An antibody Fv against a YCII-like domain protein

The starting design was an antibody Fv whose loops lay mainly along a helical, glutamate-rich face of a YCII-like domain-containing protein from Clostridium acidurici. The structures and binding effects described here were all inferred by computation, not observed in experiments.

Target: MQIITIYIRIYADDKKLKGVKAMILYVTILETIDAEKDNEVLEEHIAFLNQKLEEGTLVAKGPFTDHTGGLMIYKANSIDEARKIIETDPAVRDNTRKISLLKEWKSTLEV

Starting Fv: VH: EVQLQESGPSLVKPSQTLSLTCSVTGDSITDDFWNWIRKFPGNKLEYMGYINYDGITKYSPSLKSRISITRDTSKNQHYLQLNSVTSEDTATYYCASSAWDDPGYLDYWGQGTTLTVSS VL: DIVMTQSHKFMSTSVGHRVSITCKASQDIGKALAWYQQKPGQSPKLLIYWASNRHTGVPDRFTGSGSGTDFTLTISNVQSEDLADYFCQQALRRPLTFGGGTKLEIK

Folding the sequences together gives this model.
């Protein structure tokens, strides 16, 4: 598997490009509550994330290397909408993970 | 690129323990998931269980009382033990890798090793 | 456990034809479905994941479709090397379960 590194080049001129629109995204951390129960729901959780990736609702996902949970980045129209989507995740629904962070993130990513 | 090779005895007596080795090259077993699957006479596939990059195991419920999957990260090998075998455990045994981020899909398989349980 | 059923144990076709192999899940699995090919004397090879995504190196003539409970692997322009057993597998819930297989024969 090749890793494609995307470099975002920020123009260093004092002239800021007016009209460059920041993407409003929602960053969440799902902290693992019970590792054994989490492992039991893992494939269902991944299937949920894959569906959201396919729909364009999920921008990014991945586990932390210290095994405490994972980070997901969502598109939504509000933090309330984001929370409602996140709460349908099998891992959150079944209380194998909890939302330890949910923040609106003004991002330079273009998705 | 990742290659898997099963090894072990081809014949085991009833009530004994089946022990198989999967040798992995081209990837570290501290990455991804490492699975065991068997194929019975009659062409039926059965998923048995895995050991993942953290050494966490999960077993199919029908085998849970008899199965053990372990690893040796220094040898880049993982191992299958199946206790108290009967003739119903006669099968071709495969090890397979699956991706850390989508482990339900068995990306690469070993060539398989046929094991017969016979008195 | 989620039961995967392939209703046709055998199918026969000719080179250059199109064949469709079906798989039914006992409950809604969304798109969490894989197809494997096992040629004679070889180990299984992943063809399709997430119902329709081709795995690395799989020719375009292999197409997966369906969602929910009904899934199809379509092989267009069948080649002689496509002689194999084809298995579906659900990837939604453990234990992972396989269909009974469909043996494709080439006349």

Binder residues are marked HC (heavy chain) or LC (light chain), and unmarked residues belong to the target. Numbering is sequential along each chain and follows no antibody scheme.

HC F33 and HC P103 rested on the hydrophobic L42 and I46. CDR-H2 reached N39 and the loop residue H67, while CDR-H3 extended to K61 and P63 in a strand. LC W50 covered A47, N50 and Q51, and LC K31, LC R93 and LC R94 formed salt bridges with E54, E44 and E43, respectively.

The first design, HC Y50R, replaced a CDR-H2 tyrosine that hydrogen-bonded to N39. It was predicted to improve binding and became the running best. The arginine bonded to both the side chain and backbone of N39 and formed a salt bridge with E43, while HC I56 settled against A35 and N39. A long, positive side chain with several hydrogen-bond donors plausibly suited this acidic patch better than tyrosine.

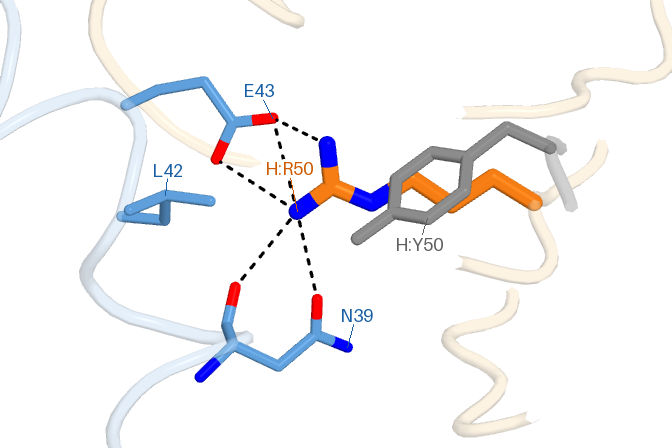
HC Y50R beside N39, L42 and E43, with the old side chain gray, the new one orange and target residues blue. Only one of the repeated predictions is pictured each time, with dashes for its possible hydrogen bonds; the text counts only contacts that most of the models share.

HC R50L/Y53H/I56T changed that arginine, the tyrosine lying on H67 and the isoleucine lying on A35 and N39. The calculation disfavored the combination. The histidine still met H67, but the leucine found no steady partner, the threonine only grazed N39, and HC D54 lost its bond to H67. CDR-H2 seemed to have loosened at several points, and no single swap could be blamed.

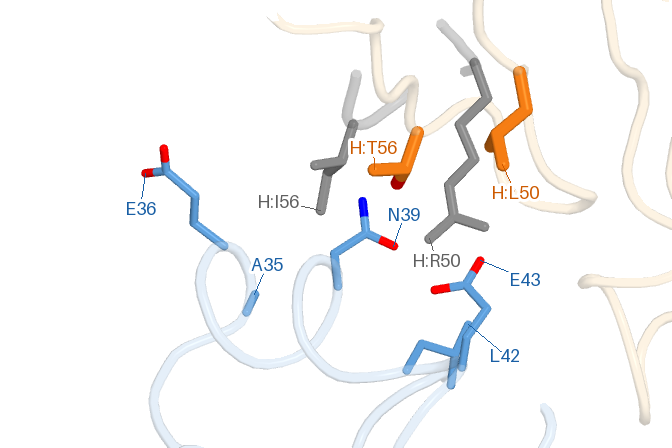
HC I56T and HC R50L near A35, E36, N39, L42 and E43.

Next, HC Y53L/K58R was combined with LC L92H. The old residues had respectively touched H67, paired with E40, and held E44 through packing and a backbone hydrogen bond. This design was predicted to impair binding. The HC replacements kept their partners, but LC H92 retained only the backbone bond. Although new bonds to N39 and K61 appeared elsewhere, the lost packing on E44 and a lost HC D54 bond to H67 may have mattered more.

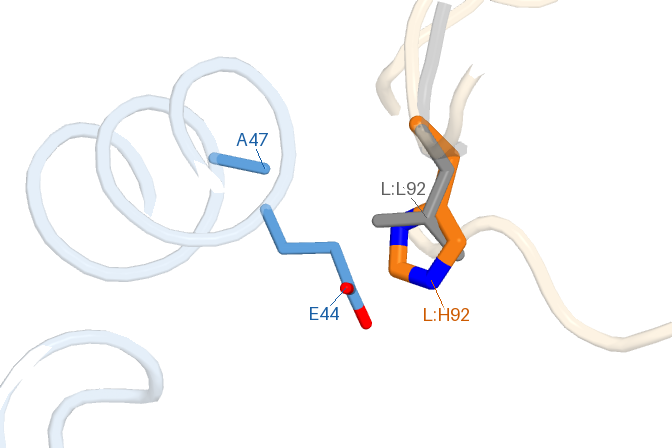
LC L92H beside E44 and A47.

LC R94Y removed a CDR-L3 arginine that lay against E40 and E43 and made a salt bridge with the latter. Predicted binding was essentially unchanged, and the swap was not kept. The tyrosine hardly reached E43, and HC K58 traded its salt bridge with E40 for a backbone bond. The arginine's charge pair was apparently dispensable, perhaps because HC R50 also engaged E43.

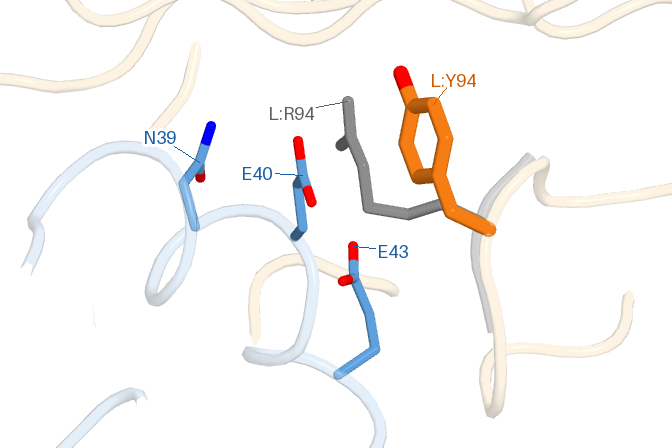
LC R94Y near N39, E40 and E43.

In CDR-H3, HC P103V replaced the proline resting on L42 and I46. The calculation showed no clear preference, so proline stayed. Valine packed against L42 and E43, and HC K58 shifted its salt bridge from E40 to E43. Another compact, nonpolar side chain seemed able to fill this place.

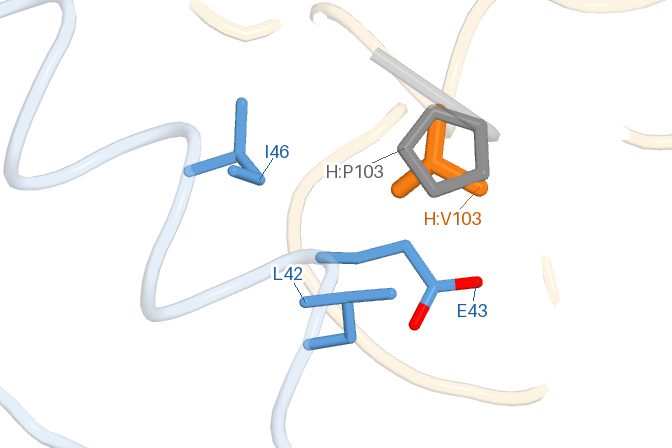
HC P103V against L42, E43 and I46.

HC R50S gave up the arginine's bonds to N39 and its salt bridge with E43. It was favored by the calculation and became the running best. Serine made no steady target contact, and both the HC K58 salt bridge with E40 and the HC D102 bond to N50 disappeared. The contacts did not explain the gain. One possibility was that a small residue relieved crowding or repulsion near the positive HC K58 and LC R94.

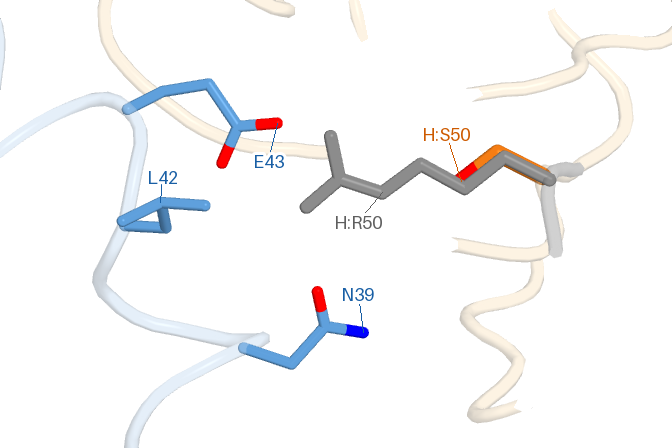
HC R50S near N39, L42 and E43.

On this serine background, HC P103M again changed the proline on L42 and I46. The swap was predicted to impair binding. Methionine touched L42, E43 and I46, and some polar contacts formed elsewhere, but LC L92 let go of E44 and LC W50 came off A47. Longer than proline or valine, it may have pushed the light chain away from the helix.

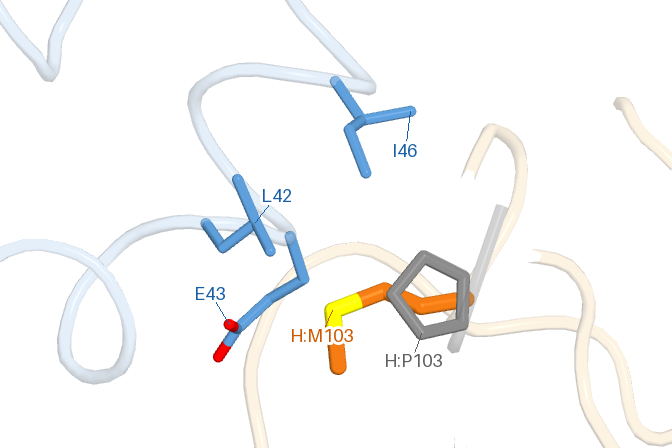
HC P103M against L42, E43 and I46.

HC S50R/K58L/D107S altered a lysine that packed on E40 and bonded to its backbone, along with a serine and an aspartate that had no steady target contacts. Together the swaps were predicted to improve binding, and all three passed into the running best. The restored arginine regained N39 and E43, the leucine lay against E40, and HC S107 stayed out of contact. Arginine may have fared better without a neighboring lysine, and losing the aspartate may have helped opposite an acidic surface, but these effects were not separated.

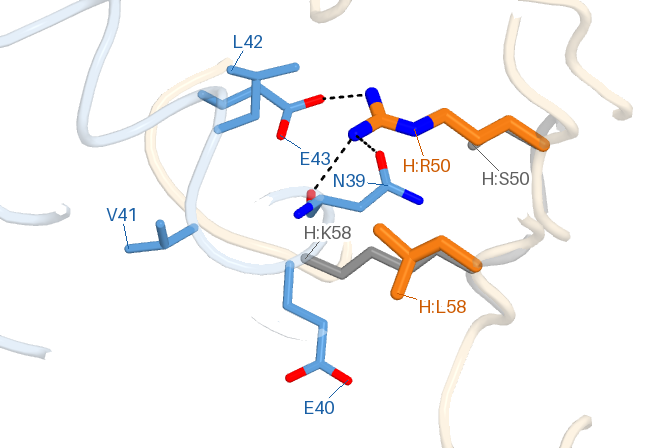
HC K58L and HC S50R along N39, E40, V41, L42 and E43.

HC D101K reversed the charge of a CDR-H3 residue that by then only brushed I46 and K61. The calculation was indifferent, and the running best stood. The lysine just reached I46, suggesting a position too peripheral for its charge to matter much.

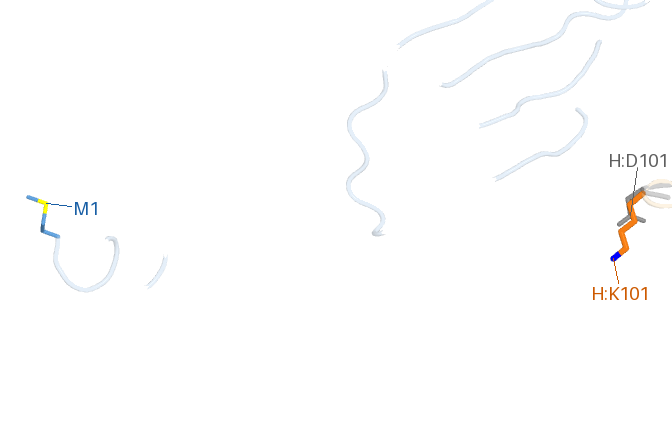
HC D101K, shown with the target's M1.

LC R94L revisited the arginine that packed and paired with E43. It left predicted binding about where it was and was not adopted. Leucine preserved the packing without the salt bridge, which agreed with the tyrosine result: a positive charge seemed optional here.

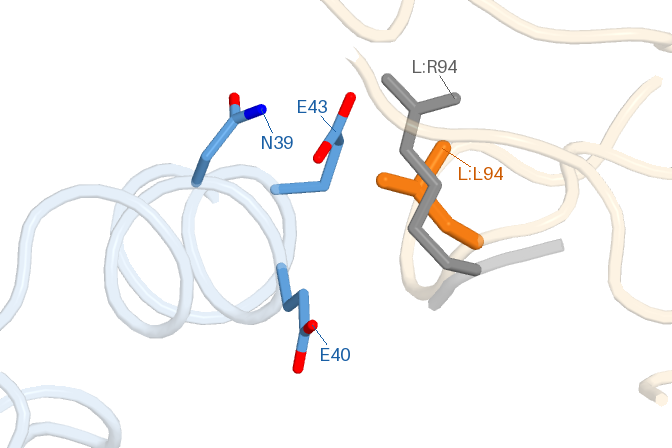
LC R94L near N39, E40 and E43.

HC L58F put an aromatic ring in place of the leucine on E40. This was disfavored by the calculation. Phenylalanine lost E40 and scarcely touched N39, and new bonds from LC R94 to the target backbone did not make up the difference. The rigid ring probably could not lie along the glutamate as the aliphatic chains had.

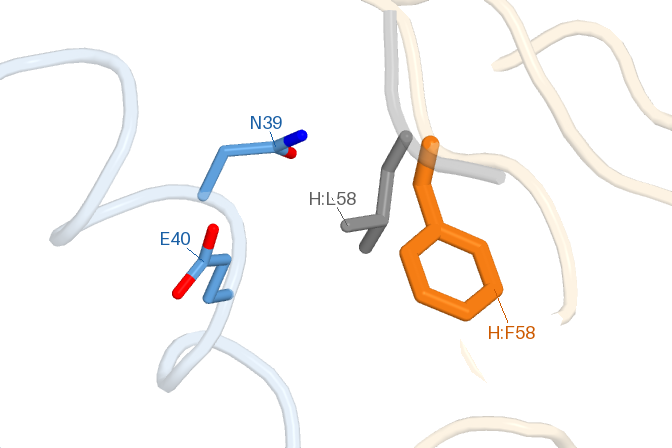
HC L58F near N39 and E40.

HC I56K was then joined with LC K31H/L96Y. The HC isoleucine had been resting on E36, the LC lysine pairing with E54, and the LC leucine grazing E43. The design was predicted to impair binding severely. LC Y96 gained a hydrogen bond to E43, but LC H31 bonded to Q51 instead of E54, HC K56 made only glancing contacts, and HC R50 lost its bonds to N39. Weakening both ends of the interface together may have caused the large drop.

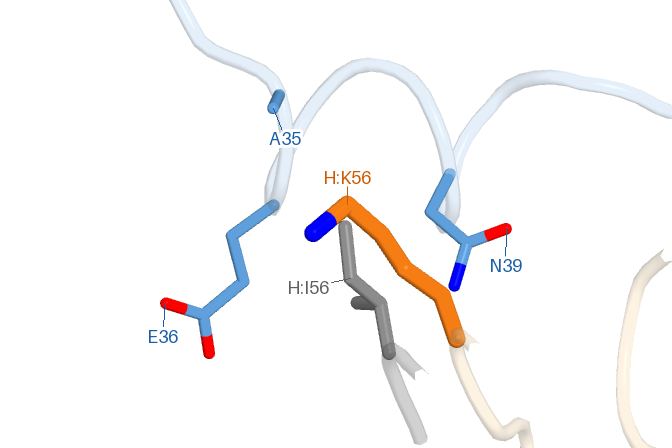
HC I56K near A35, E36 and N39.

LC W50N replaced the CDR-L2 tryptophan that covered A47, N50 and Q51 and hydrogen-bonded to E54. The calculation disfavored it. The asparagine made only slight contact with the target's N50. An indole offers both a broad face and a hydrogen-bond donor, and the small amide apparently could not span the same stretch of helix.

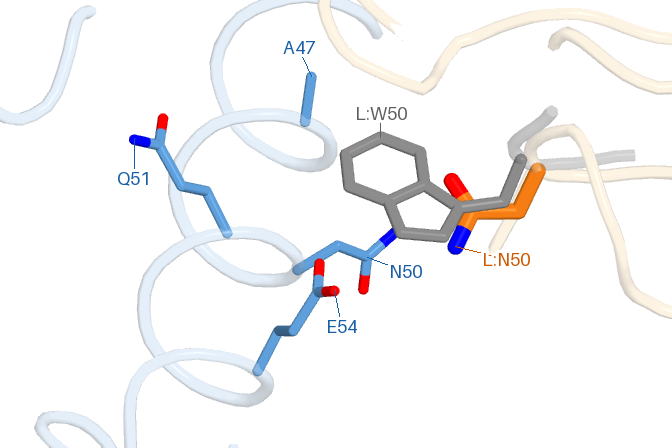
LC W50N opposite the target's A47, N50, Q51 and E54.

HC R50M/I56N/G104K changed the arginine holding N39 and E43, the isoleucine on E36 and a glycine just touching E43. It was strongly disfavored by the calculation. No reliable bound arrangement emerged, so new contacts could not be assigned. A lysine may have been hard to fit where glycine sat close to the helix, but the two CDR-H2 swaps could equally have contributed.

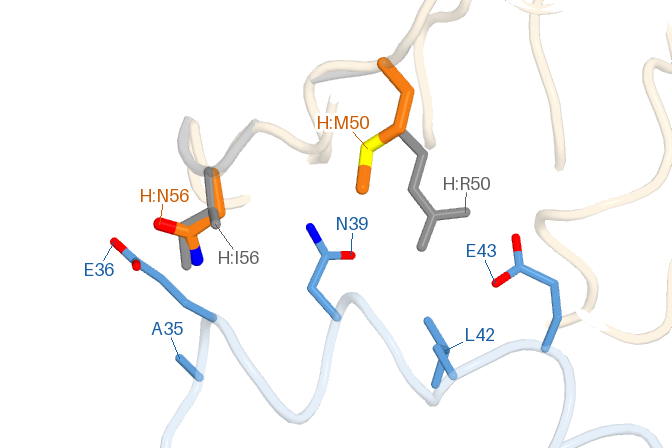
HC R50M and HC I56N laid onto the earlier design's pose, near A35, E36, N39, L42 and E43.

HC F33I exchanged the CDR-H1 phenylalanine on L42 for another hydrophobic residue. This single swap was predicted to impair binding sharply. Isoleucine made no steady target contact, and CDR-H2 gained bonds to N39 while losing one to H67. Hydrophobicity alone was evidently insufficient, and the ring's reach and flat shape were probably what engaged L42.

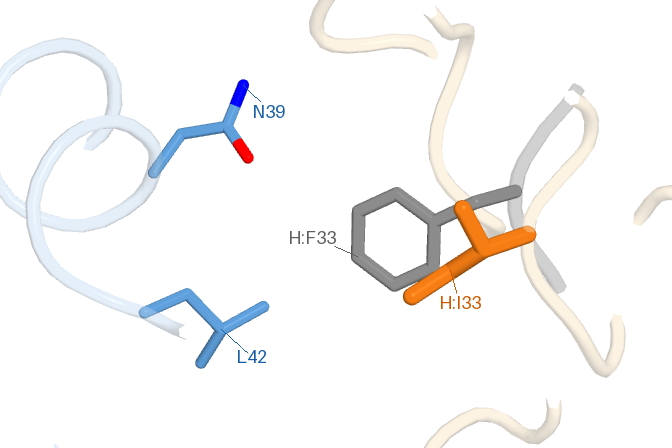
HC F33I near N39 and L42.

HC Y53S with LC W50K/R94E replaced the tyrosine on H67, the tryptophan spanning A47 to E54 and the arginine paired with E43. The calculation disfavored this design by a wide margin. The serine lost H67, the lysine barely met the target's N50, and LC K31 lost its salt bridge with E54. LC E94 also brought a negative charge close to E43. Lost aromatic packing and charge repulsion were both plausible causes.

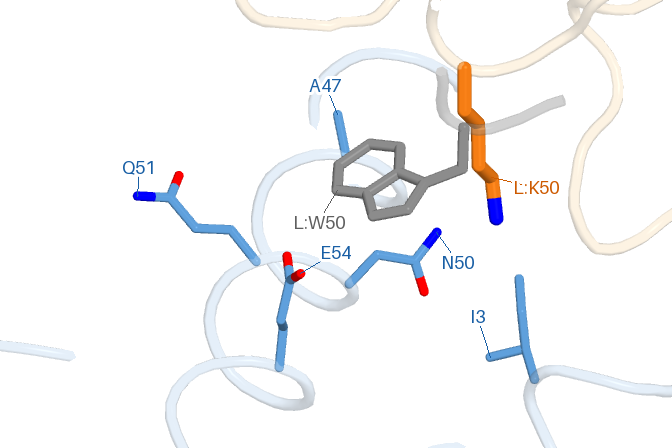
LC W50K near the target's I3, A47, N50, Q51 and E54.

HC N52S/D54I/I56L altered an asparagine grazing N39, the aspartate bonded to H67 and the isoleucine on E36. Binding was predicted to stay much the same, and the swaps were not retained. The serine made no steady contact, but HC I54 packed on H67, HC L56 lay on A35 and N39, and the HC T57 backbone bonded to N39. These contacts may have offset the lost hydrogen bond.

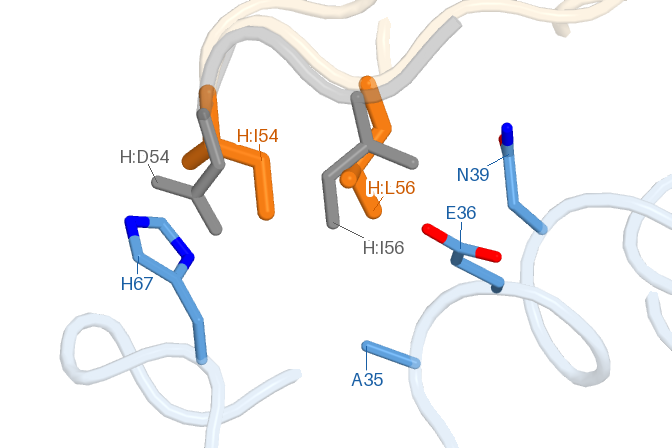
HC I56L and HC D54I near A35, E36, N39 and H67.

The best design overall differed from the start by HC Y50R/K58L/D107S. It was predicted to bind far better than the starting Fv, with a confidently modelled interface.

Best design: VH: EVQLQESGPSLVKPSQTLSLTCSVTGDSITDDFWNWIRKFPGNKLEYMGRINYDGITLYSPSLKSRISITRDTSKNQHYLQLNSVTSEDTATYYCASSAWDDPGYLSYWGQGTTLTVSS VL: DIVMTQSHKFMSTSVGHRVSITCKASQDIGKALAWYQQKPGQSPKLLIYWASNRHTGVPDRFTGSGSGTDFTLTISNVQSEDLADYFCQQALRRPLTFGGGTKLEIK

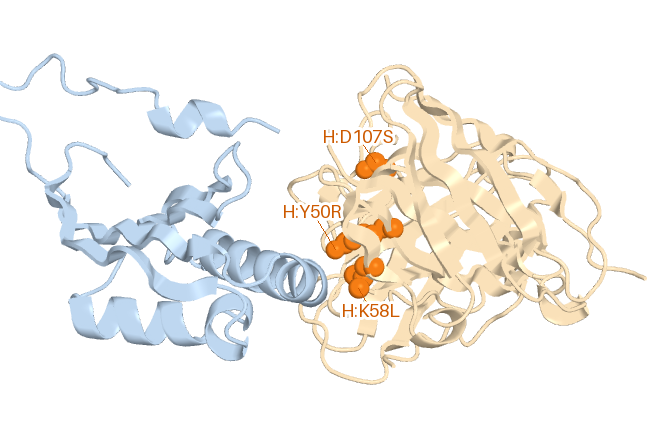
The whole final complex, with the target pale blue, the binder pale orange and side chains that differ from the start as orange spheres.

For this target, the predictions favored aromatic cover on the helical face: phenylalanine at HC 33 against L42, and tryptophan at LC 50 across A47, N50 and Q51. Between them, HC 103 suited a compact proline or valine. Arginine at HC 50, engaging N39 and E43, did best in the company of leucine at HC 58 and serine at HC 107, although serine outperformed it while HC 58 was lysine. Designs that kept an aliphatic residue at HC 56, tyrosine at HC 53, lysine at LC 31 and leucine at LC 92 also fared better, though those positions were changed only in combinations. HC W100 on P63 and LC R93 on E44 remained in the interface but were never varied.

The calculations tolerated neutral residues at LC 94 and either charge at HC 101. They argued against shrinking the two key aromatics, against methionine at HC 103 or phenylalanine at HC 58 and, less certainly, against an acidic residue facing E43. Despite the target's many glutamates, preserving well-fitted packing was a better guide to predicted binding than adding salt bridges.